The target is an ArsR family transcriptional regulator: MLEVLFGSKNAERVLQYLLSKESGYIREIAQFYEVSPSVIKKQLDKFELANIIVGKNLANIRMYELNKRYAFYEELVALLKKARSTYSDEERMKLIRKKRTRPRANNKPLIMRNKNEK

The starting binder is a nanobody, numbered sequentially along its chain: EVQLVESGGGLVQAGGSLRLFCAASGFTVSSYIMAWLRQAPGKRREWVADIDSDGTTYYADSVKDRFTISRDNAKNTVSLQMNSLKPEDTAIYFCAREGDNDDGGGAYAEHGMAYWGQGTQVTVSS

Co-folded model of the target and the binder:
Amino acid sequence: MLEVLFGSKNAERVLQYLLSKESGYIREIAQFYEVSPSVIKKQLDKFELANIIVGKNLANIRMYELNKRYAFYEELVALLKKARSTYSDEERMKLIRKKRTRPRANNKPLIMRNKNEK
Amino acid sequence: EVQLVESGGGLVQAGGSLRLFCAASGFTVSSYIMAWLRQAPGKRREWVADIDSDGTTYYADSVKDRFTISRDNAKNTVSLQMNSLKPEDTAIYFCAREGDNDDGGGAYAEHGMAYWGQGTQVTVSS
Repeated sequence: MLEVLFGSKNAERVLQYLLSKESGYIREIAQFYEVSPSVIKKQLDKFELANIIVGKNLANIRMYELNKRYAFYEELVALLKKARSTYSDEERMKLIRKKRTRPRANNKPLIMRNKNEK
Repeated sequence: EVQLVESGGGLVQAGGSLRLFCAASGFTVSSYIMAWLRQAPGKRREWVADIDSDGTTYYADSVKDRFTISRDNAKNTVSLQMNSLKPEDTAIYFCAREGDNDDGGGAYAEHGMAYWGQGTQVTVSS
């Protein structure tokens, strides 16, 4: 819906995810949309550089959220909500559904990562 | 004109190795996200690995620690080293490039990839 304005479908996707799910990291956003993690990382890096989102390192994961101090935060949220209201019921419900609360990292220990995932 | 040509596929025994190559023309591979995807018979095409312009790589859980994506900027190629192959790795393997944001919509194909090669068959026998 907004991909022409944001320059890509994945740009809209990451913002919609962070609006609806409140926070996210690269792999879970990529899994949600069934796309490669690198295309999600590219969009997150772009928005973080512009201070539209903020990231915080938690263990070996960088967690992102919309920056409530972004100068046009309220306008961006309003635009994203309007676009989301035009999605199919299935797409909208997938976004609005609250993330499941899990035991810490699905009871997984710290995952050994390739150095390439900065 | 963007072109991607895969090679190196073939028949291999379980536990063996293959190296796939993707020759790119019309653009510089180091400037874009490049990916390998695969499609097994009767299944949807799945993402396998990608490499970003800064050298960052990601792998699907099913291939992590067995497959390695790399690029050779001098030859303008991307490769996929596949070790410890299993019968479930049998698929057509595709090289792909991310879409171009300035392209006005060409960026929005499957898995964020807009340009695709014809694919190379990999068959792993038990």

Every structure and outcome here comes from computational prediction, and none has been measured in an experiment.

## p.His111Trp

The binder's His111, in CDR3, hydrogen-bonds to the backbone of target Glu34. True or false: p.His111Trp is predicted to outperform the starting design?

True, and this design becomes the incumbent, the one that further changes build on. The binder shifts, with Trp111 resting against target Glu34 and Val35 and forming a backbone-to-backbone hydrogen bond with Ser36. The larger ring probably covers this target loop more fully.

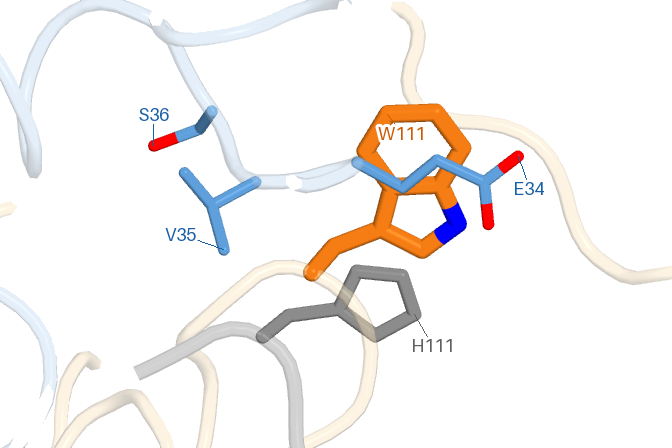
Position 111 is shown for p.His111Trp, with the old side chain gray, the new one orange, and target Glu34, Val35 and Ser36 blue. Dashes in these pictures mark polar contacts in a single prediction; the text follows the consensus of the predictions, so the two can differ.

## p.Tyr58Phe

Tyr58, in CDR2, lies against target Ile26, Pro37, Ser38 and Lys41. Is predicted binding preserved, improved or reduced following p.Tyr58Phe?

Improved, so the change is kept. The pose adjusts, but Phe58 meets the same residues. This partly nonpolar patch may prefer a ring without a hydroxyl.

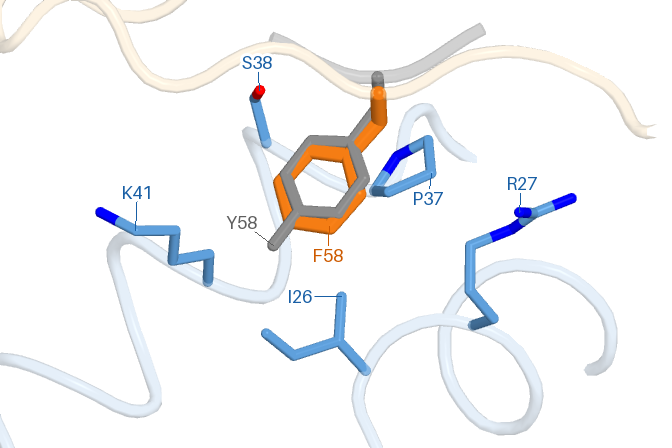
The p.Tyr58Phe change is shown with target Ile26, Arg27, Pro37, Ser38 and Lys41.

## p.Glu98Gln

Glu98, in CDR3, forms a salt bridge with target Lys42. After p.Glu98Gln, is the binder expected to attach better than before?

No, less well. Neutral Gln98 only grazes Lys42. The binder moves, its Asp103 gaining contact with target Lys9 while its Asp52 loses a salt bridge to target Lys41. The negative charge seems to help position it along this helix.

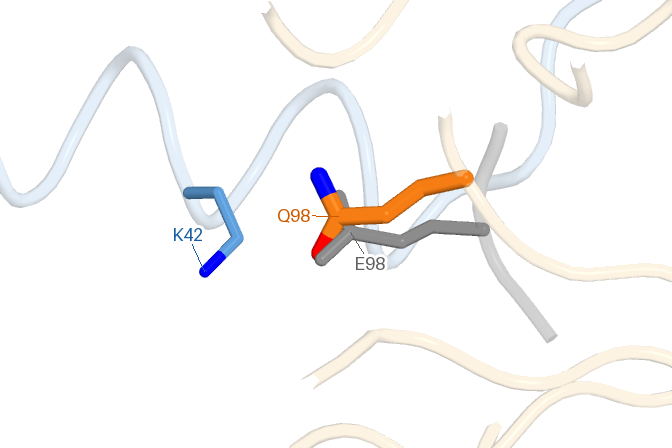
The p.Glu98Gln change appears beside target Lys42.

## p.Phe58Val

The binder's Phe58 covers target Ile26, Pro37, Ser38 and Lys41. True or false: p.Phe58Val would beat the incumbent in modelled binding?

False, it would fall far short. No reliable bound arrangement emerges. Valine is also hydrophobic, but is presumably too short to span the patch under the ring.

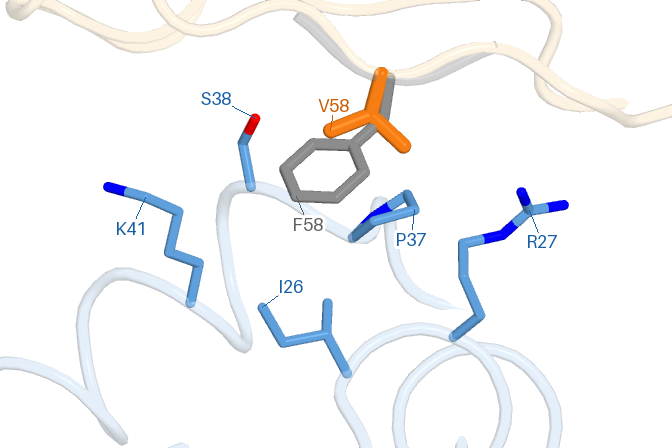
The p.Phe58Val variant is overlaid on the earlier pose, near target Ile26, Pro37, Ser38 and Lys41.

## p.Gly105Ser

Gly105, in CDR3, has no consistent contact with the target. Does p.Gly105Ser preserve, improve or reduce computed binding?

It reduces it. Ser105 finds no lasting partner either, so the contacts offer no explanation. The loop may need glycine's flexibility.

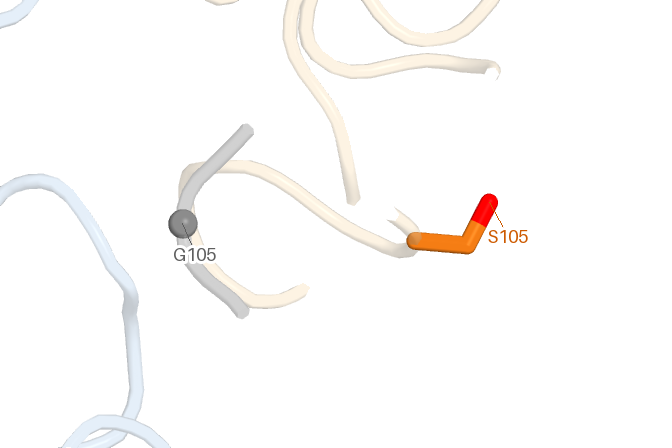
The p.Gly105Ser site is shown with the old binder overlaid on the new pose and no target residue near enough to draw.

## p.Asp52Gln and p.Gly104Tyr

Asp52, in CDR2, pairs with the charge of target Lys41, while Gly104, in CDR3, has no regular partner. With p.Asp52Gln and p.Gly104Tyr together, is the binder predicted to hold on better?

No, it holds less well. Gln52 merely brushes target Ser38, Lys41, Lys42 and Asp45, and Tyr104 leans on target Glu3 and Val4. The lost salt bridge is a plausible cause, though the two changes cannot be separated.

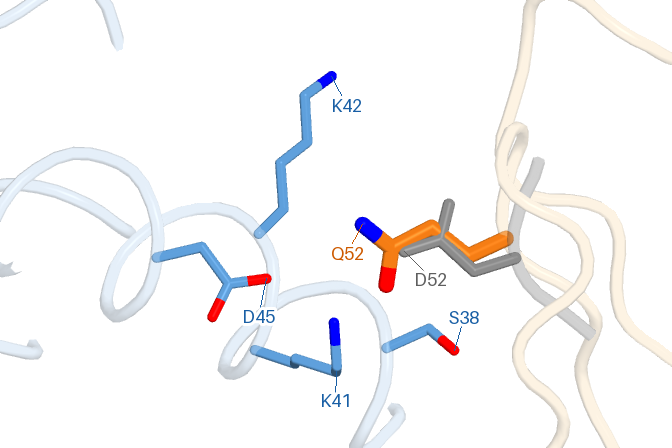
The p.Asp52Gln change is drawn among target Ser38, Lys41, Lys42 and Asp45.

## p.Asp50Asn and p.Asn101His

Asp50, in CDR2, hydrogen-bonds to target Ser36 and Ser38, including the Ser38 backbone, and Asn101, in CDR3, to target Lys42. True or false: p.Asp50Asn with p.Asn101His is expected to outperform the incumbent?

False, it does far worse. The binder cannot be placed with confidence. Asparagine trades a charged acceptor for a neutral amide, which could upset the bonds to the serines, but this pair isolates neither change.

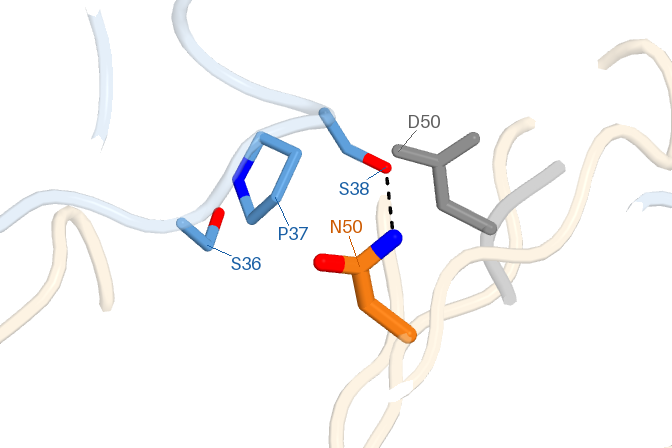
The p.Asp50Asn change is shown with target Ser36, Pro37 and Ser38.

## p.Ala107Ile

Ala107, in CDR3, touches target Lys9, and its backbone hydrogen-bonds to target Arg13. Is modelled binding preserved, improved or reduced following p.Ala107Ile?

Reduced. Ile107 keeps no stable contact with the target, suggesting that a bulky, branched side chain cannot settle where alanine does.

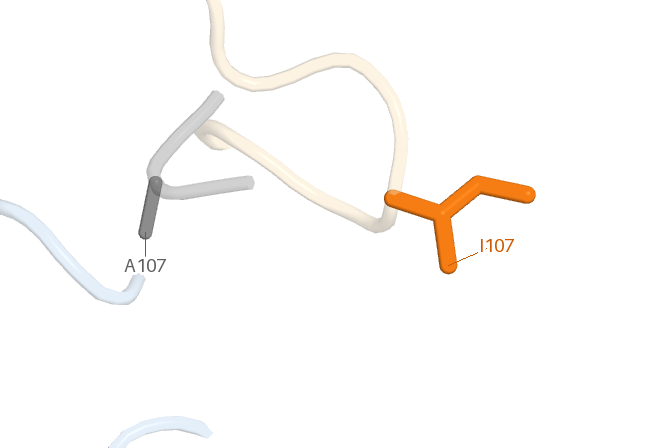
The p.Ala107Ile site is shown with the old binder overlaid on the new pose and no target residue in drawing range.

## p.Asp50Tyr

The binder's Asp50 nestles against target Ser36 and Ser38, hydrogen-bonding to both. After p.Asp50Tyr, does the modelled binder attach better than before?

No, far less well. The prediction yields no dependable pose. Tyrosine removes the carboxylate and probably crowds a compact polar site.

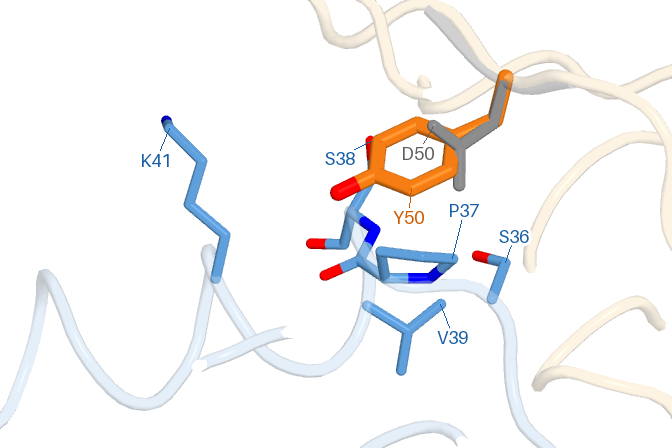
The p.Asp50Tyr variant is overlaid on the earlier pose, beside target Ser36, Pro37, Ser38, Val39 and Lys41.

## p.Trp111Arg

The binder's Trp111 rests on target Glu34 and Val35 and bonds to the Ser36 backbone. True or false: p.Trp111Arg would surpass the incumbent in predicted binding?

False, it would underperform. Arg111 keeps the Ser36 bond, touches Glu34 and hydrogen-bonds to its backbone, but leaves Val35. In the shifted pose, binder Asp102 reaches target Ser8, and binder Asp52 nears the like charge of target Asp45. That repulsion and the lost nonpolar contact may both contribute.

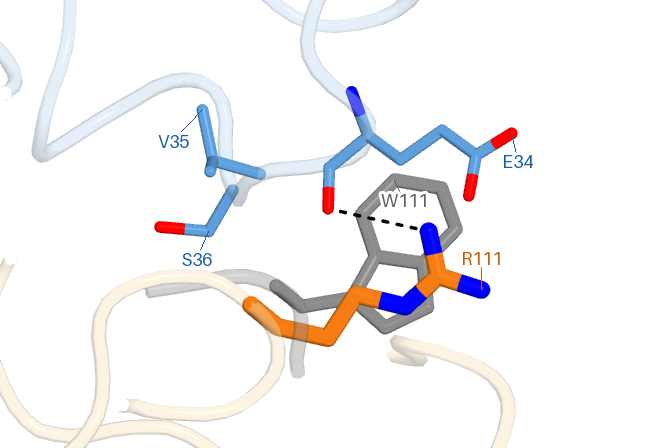
The p.Trp111Arg change appears with target Glu34, Val35 and Ser36.

## p.Ser30Gly and p.Thr56Asn

Ser30, in CDR1, makes no sustained target contact, while Thr56, in CDR2, lies against target Lys41. Is computed binding preserved, improved or reduced following p.Ser30Gly with p.Thr56Asn?

Improved, and both changes join the incumbent. Gly30 still has no partner, Asn56 still meets Lys41, and binder Asp54 loses its salt bridge to that lysine. These contacts do not explain the gain, and neither change can take sole credit.

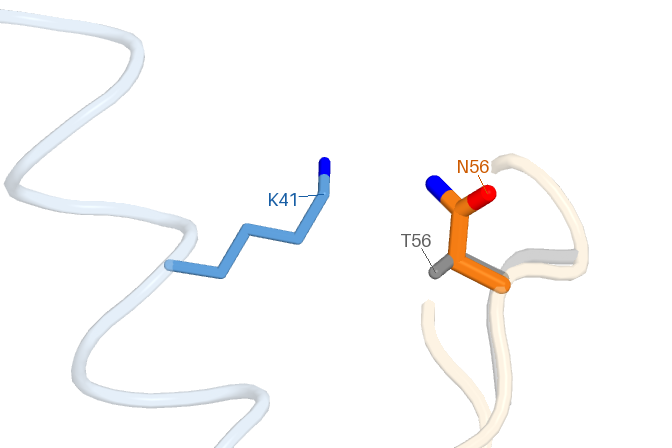
The p.Thr56Asn change is shown beside target Lys41.

## p.Asp103Tyr

Asp103, in CDR3, has no persistent hold on the target. After p.Asp103Tyr, is the binder expected to attach better?

No, about as before, so the incumbent stays. Tyr103 settles on target Glu3 and Val4, and binder Tyr108 on target Lys9. Extra contact near the target's N-terminus apparently adds little.

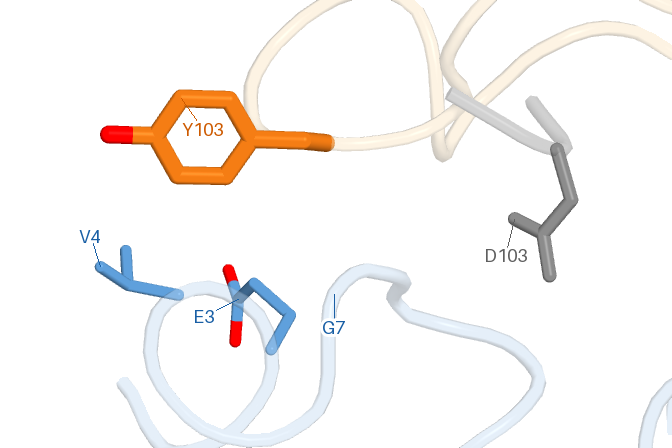
The p.Asp103Tyr change is shown near target Glu3, Val4 and Gly7, with the old binder overlaid on the new pose.

## p.Asn101His and p.Tyr108Ser

In the incumbent's CDR3, Asn101 now just skims target Gly7, and Tyr108 has no fixed partner. True or false: p.Asn101His with p.Tyr108Ser would bind better in the prediction?

False, the two designs would tie, and neither change is kept. His101 lies against Gly7 and hydrogen-bonds to its backbone, while Ser108 remains unengaged. Either both effects are small or they cancel.

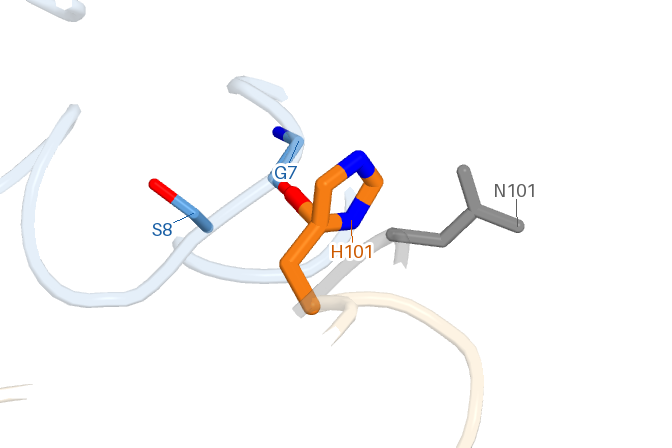
The p.Asn101His change is drawn with target Gly7 and Ser8.

## p.Gly112Trp

Gly112, in CDR3, lightly contacts target Val35 and Val39. Is predicted binding preserved, improved or reduced following p.Gly112Trp?

Greatly reduced. Trp112 only grazes Val35, the pose changes, and neighbouring Trp111 loses its backbone bond to target Ser36. There seems to be no room here for a large side chain.

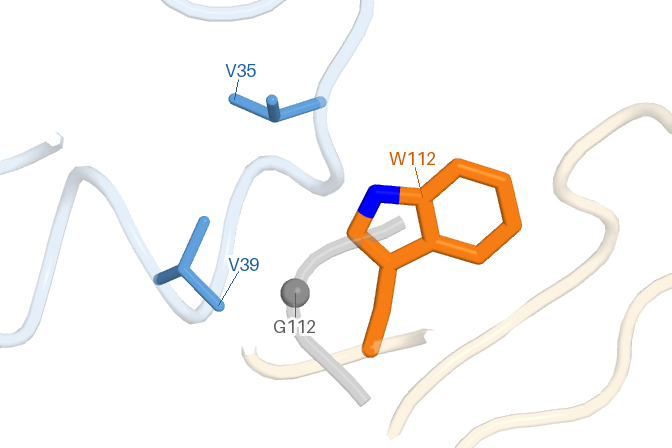
The p.Gly112Trp change appears beside target Val35 and Val39.

## p.Gly104Asp

The binder's Gly104 does not reliably reach the target. After p.Gly104Asp, is attachment predicted to be better than before?

No, it is much the same, and glycine stays. Asp104 makes only glancing contact with target Lys9, perhaps too loose for the opposite charges to matter.

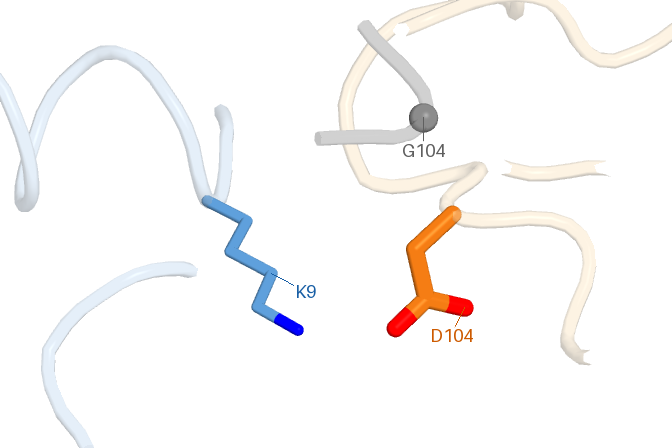
The p.Gly104Asp change is shown with target Lys9.

## p.Asn101His and p.Gly104Asp

The binder's Asn101 brushes target Gly7, and its Gly104 is unengaged. True or false: combining p.Asn101His and p.Gly104Asp is expected to outdo the incumbent?

False, they come out level, and the incumbent stands. The binder repositions, with Asp104 touching target Lys9 and hydrogen-bonding to its backbone, and His101 skimming target Gly7 and Ser8. The cost of ordering a flexible loop may offset these contacts.

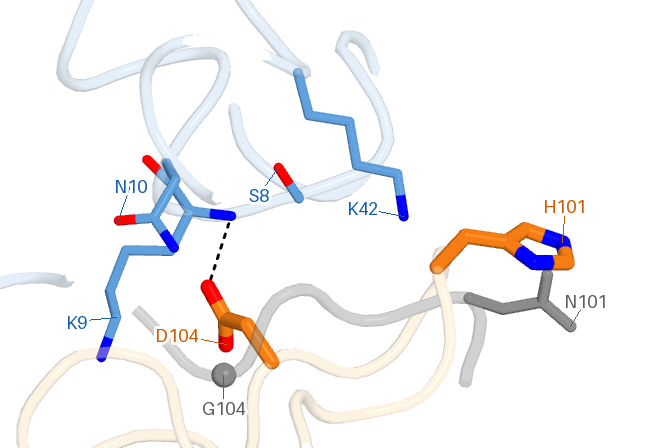
The p.Gly104Asp and p.Asn101His changes are drawn with target Ser8, Lys9, Asn10 and Lys42.

## p.Phe58Leu and p.Gly112Lys

The binder's Phe58 spans target Ile26, Arg27, Pro37, Ser38 and Lys41, while its Gly112 just reaches target Val35 and Val39. Is modelled binding preserved, improved or reduced following p.Phe58Leu with p.Gly112Lys?

Sharply reduced. There is no trustworthy pose to inspect. Either change could be responsible, since losing the ring at 58 and adding bulk at 112 are each costly in earlier designs.

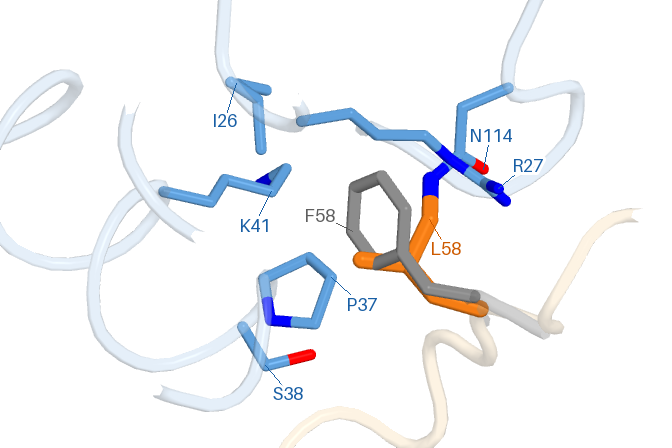
The p.Phe58Leu change is shown with target residues including Ile26, Arg27, Pro37, Ser38 and Lys41.

## p.Asp50Glu

The binder's Asp50 hydrogen-bonds to target Ser36 and Ser38 and to the Ser38 backbone. After p.Asp50Glu, is the binder expected to attach better?

No, far less well. No convincing complex is predicted. Glutamate keeps the charge but adds a methylene, so the site probably depends on aspartate's exact reach.

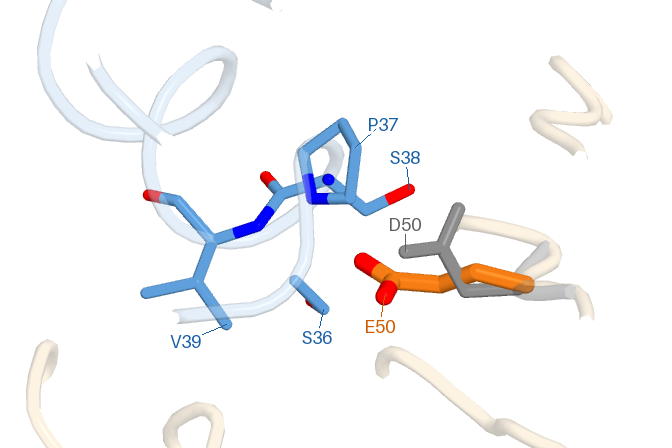
The p.Asp50Glu variant is overlaid on the earlier pose, beside target Ser36, Pro37, Ser38 and Val39.

## Which design comes out best?

It carries p.Ser30Gly, p.Thr56Asn, p.Tyr58Phe and p.His111Trp, and is predicted to bind far better than the start, although its modelled interface is only moderately confident.

Its sequence is: EVQLVESGGGLVQAGGSLRLFCAASGFTVGSYIMAWLRQAPGKRREWVADIDSDGNTFYADSVKDRFTISRDNAKNTVSLQMNSLKPEDTAIYFCAREGDNDDGGGAYAEWGMAYWGQGTQVTVSS

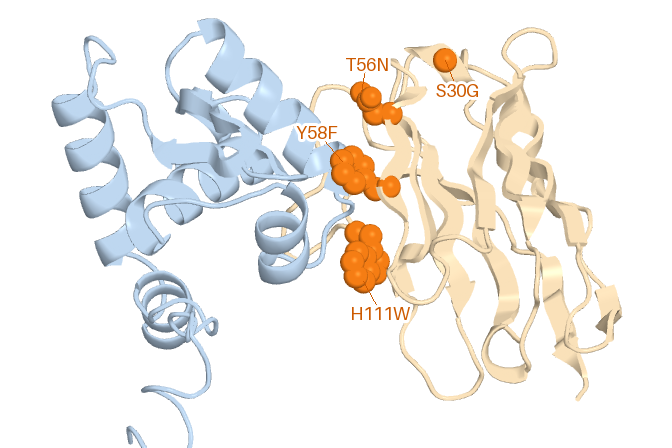
The final complex shows the target in pale blue, the binder in pale orange and the side chains that differ from the start as orange spheres.

## What does this target want from a binder?

The predictions favor a close fit around target Glu34 to Lys42. On the binder, that means a short carboxylate, Asp50, for target Ser36 and Ser38, an aromatic Phe58 over target Ile26 and Pro37, and a broad Trp111 against target Glu34 and Val35. The binder's Ile33 and Trp47 add packing, though neither is varied.

They also favor matching charges around this core, with binder Glu98 facing target Lys42 and probably binder Asp52 facing target Lys41. Binder Arg44 and Asp61 form untested salt bridges with target Glu34 and Arg27, respectively.

The predictions argue against replacing the binder's Asp50, removing its ring at 58, neutralizing its Glu98 or enlarging its Gly105, Ala107 or Gly112. New CDR3 contacts near the target's N-terminus bring no clear computed gain.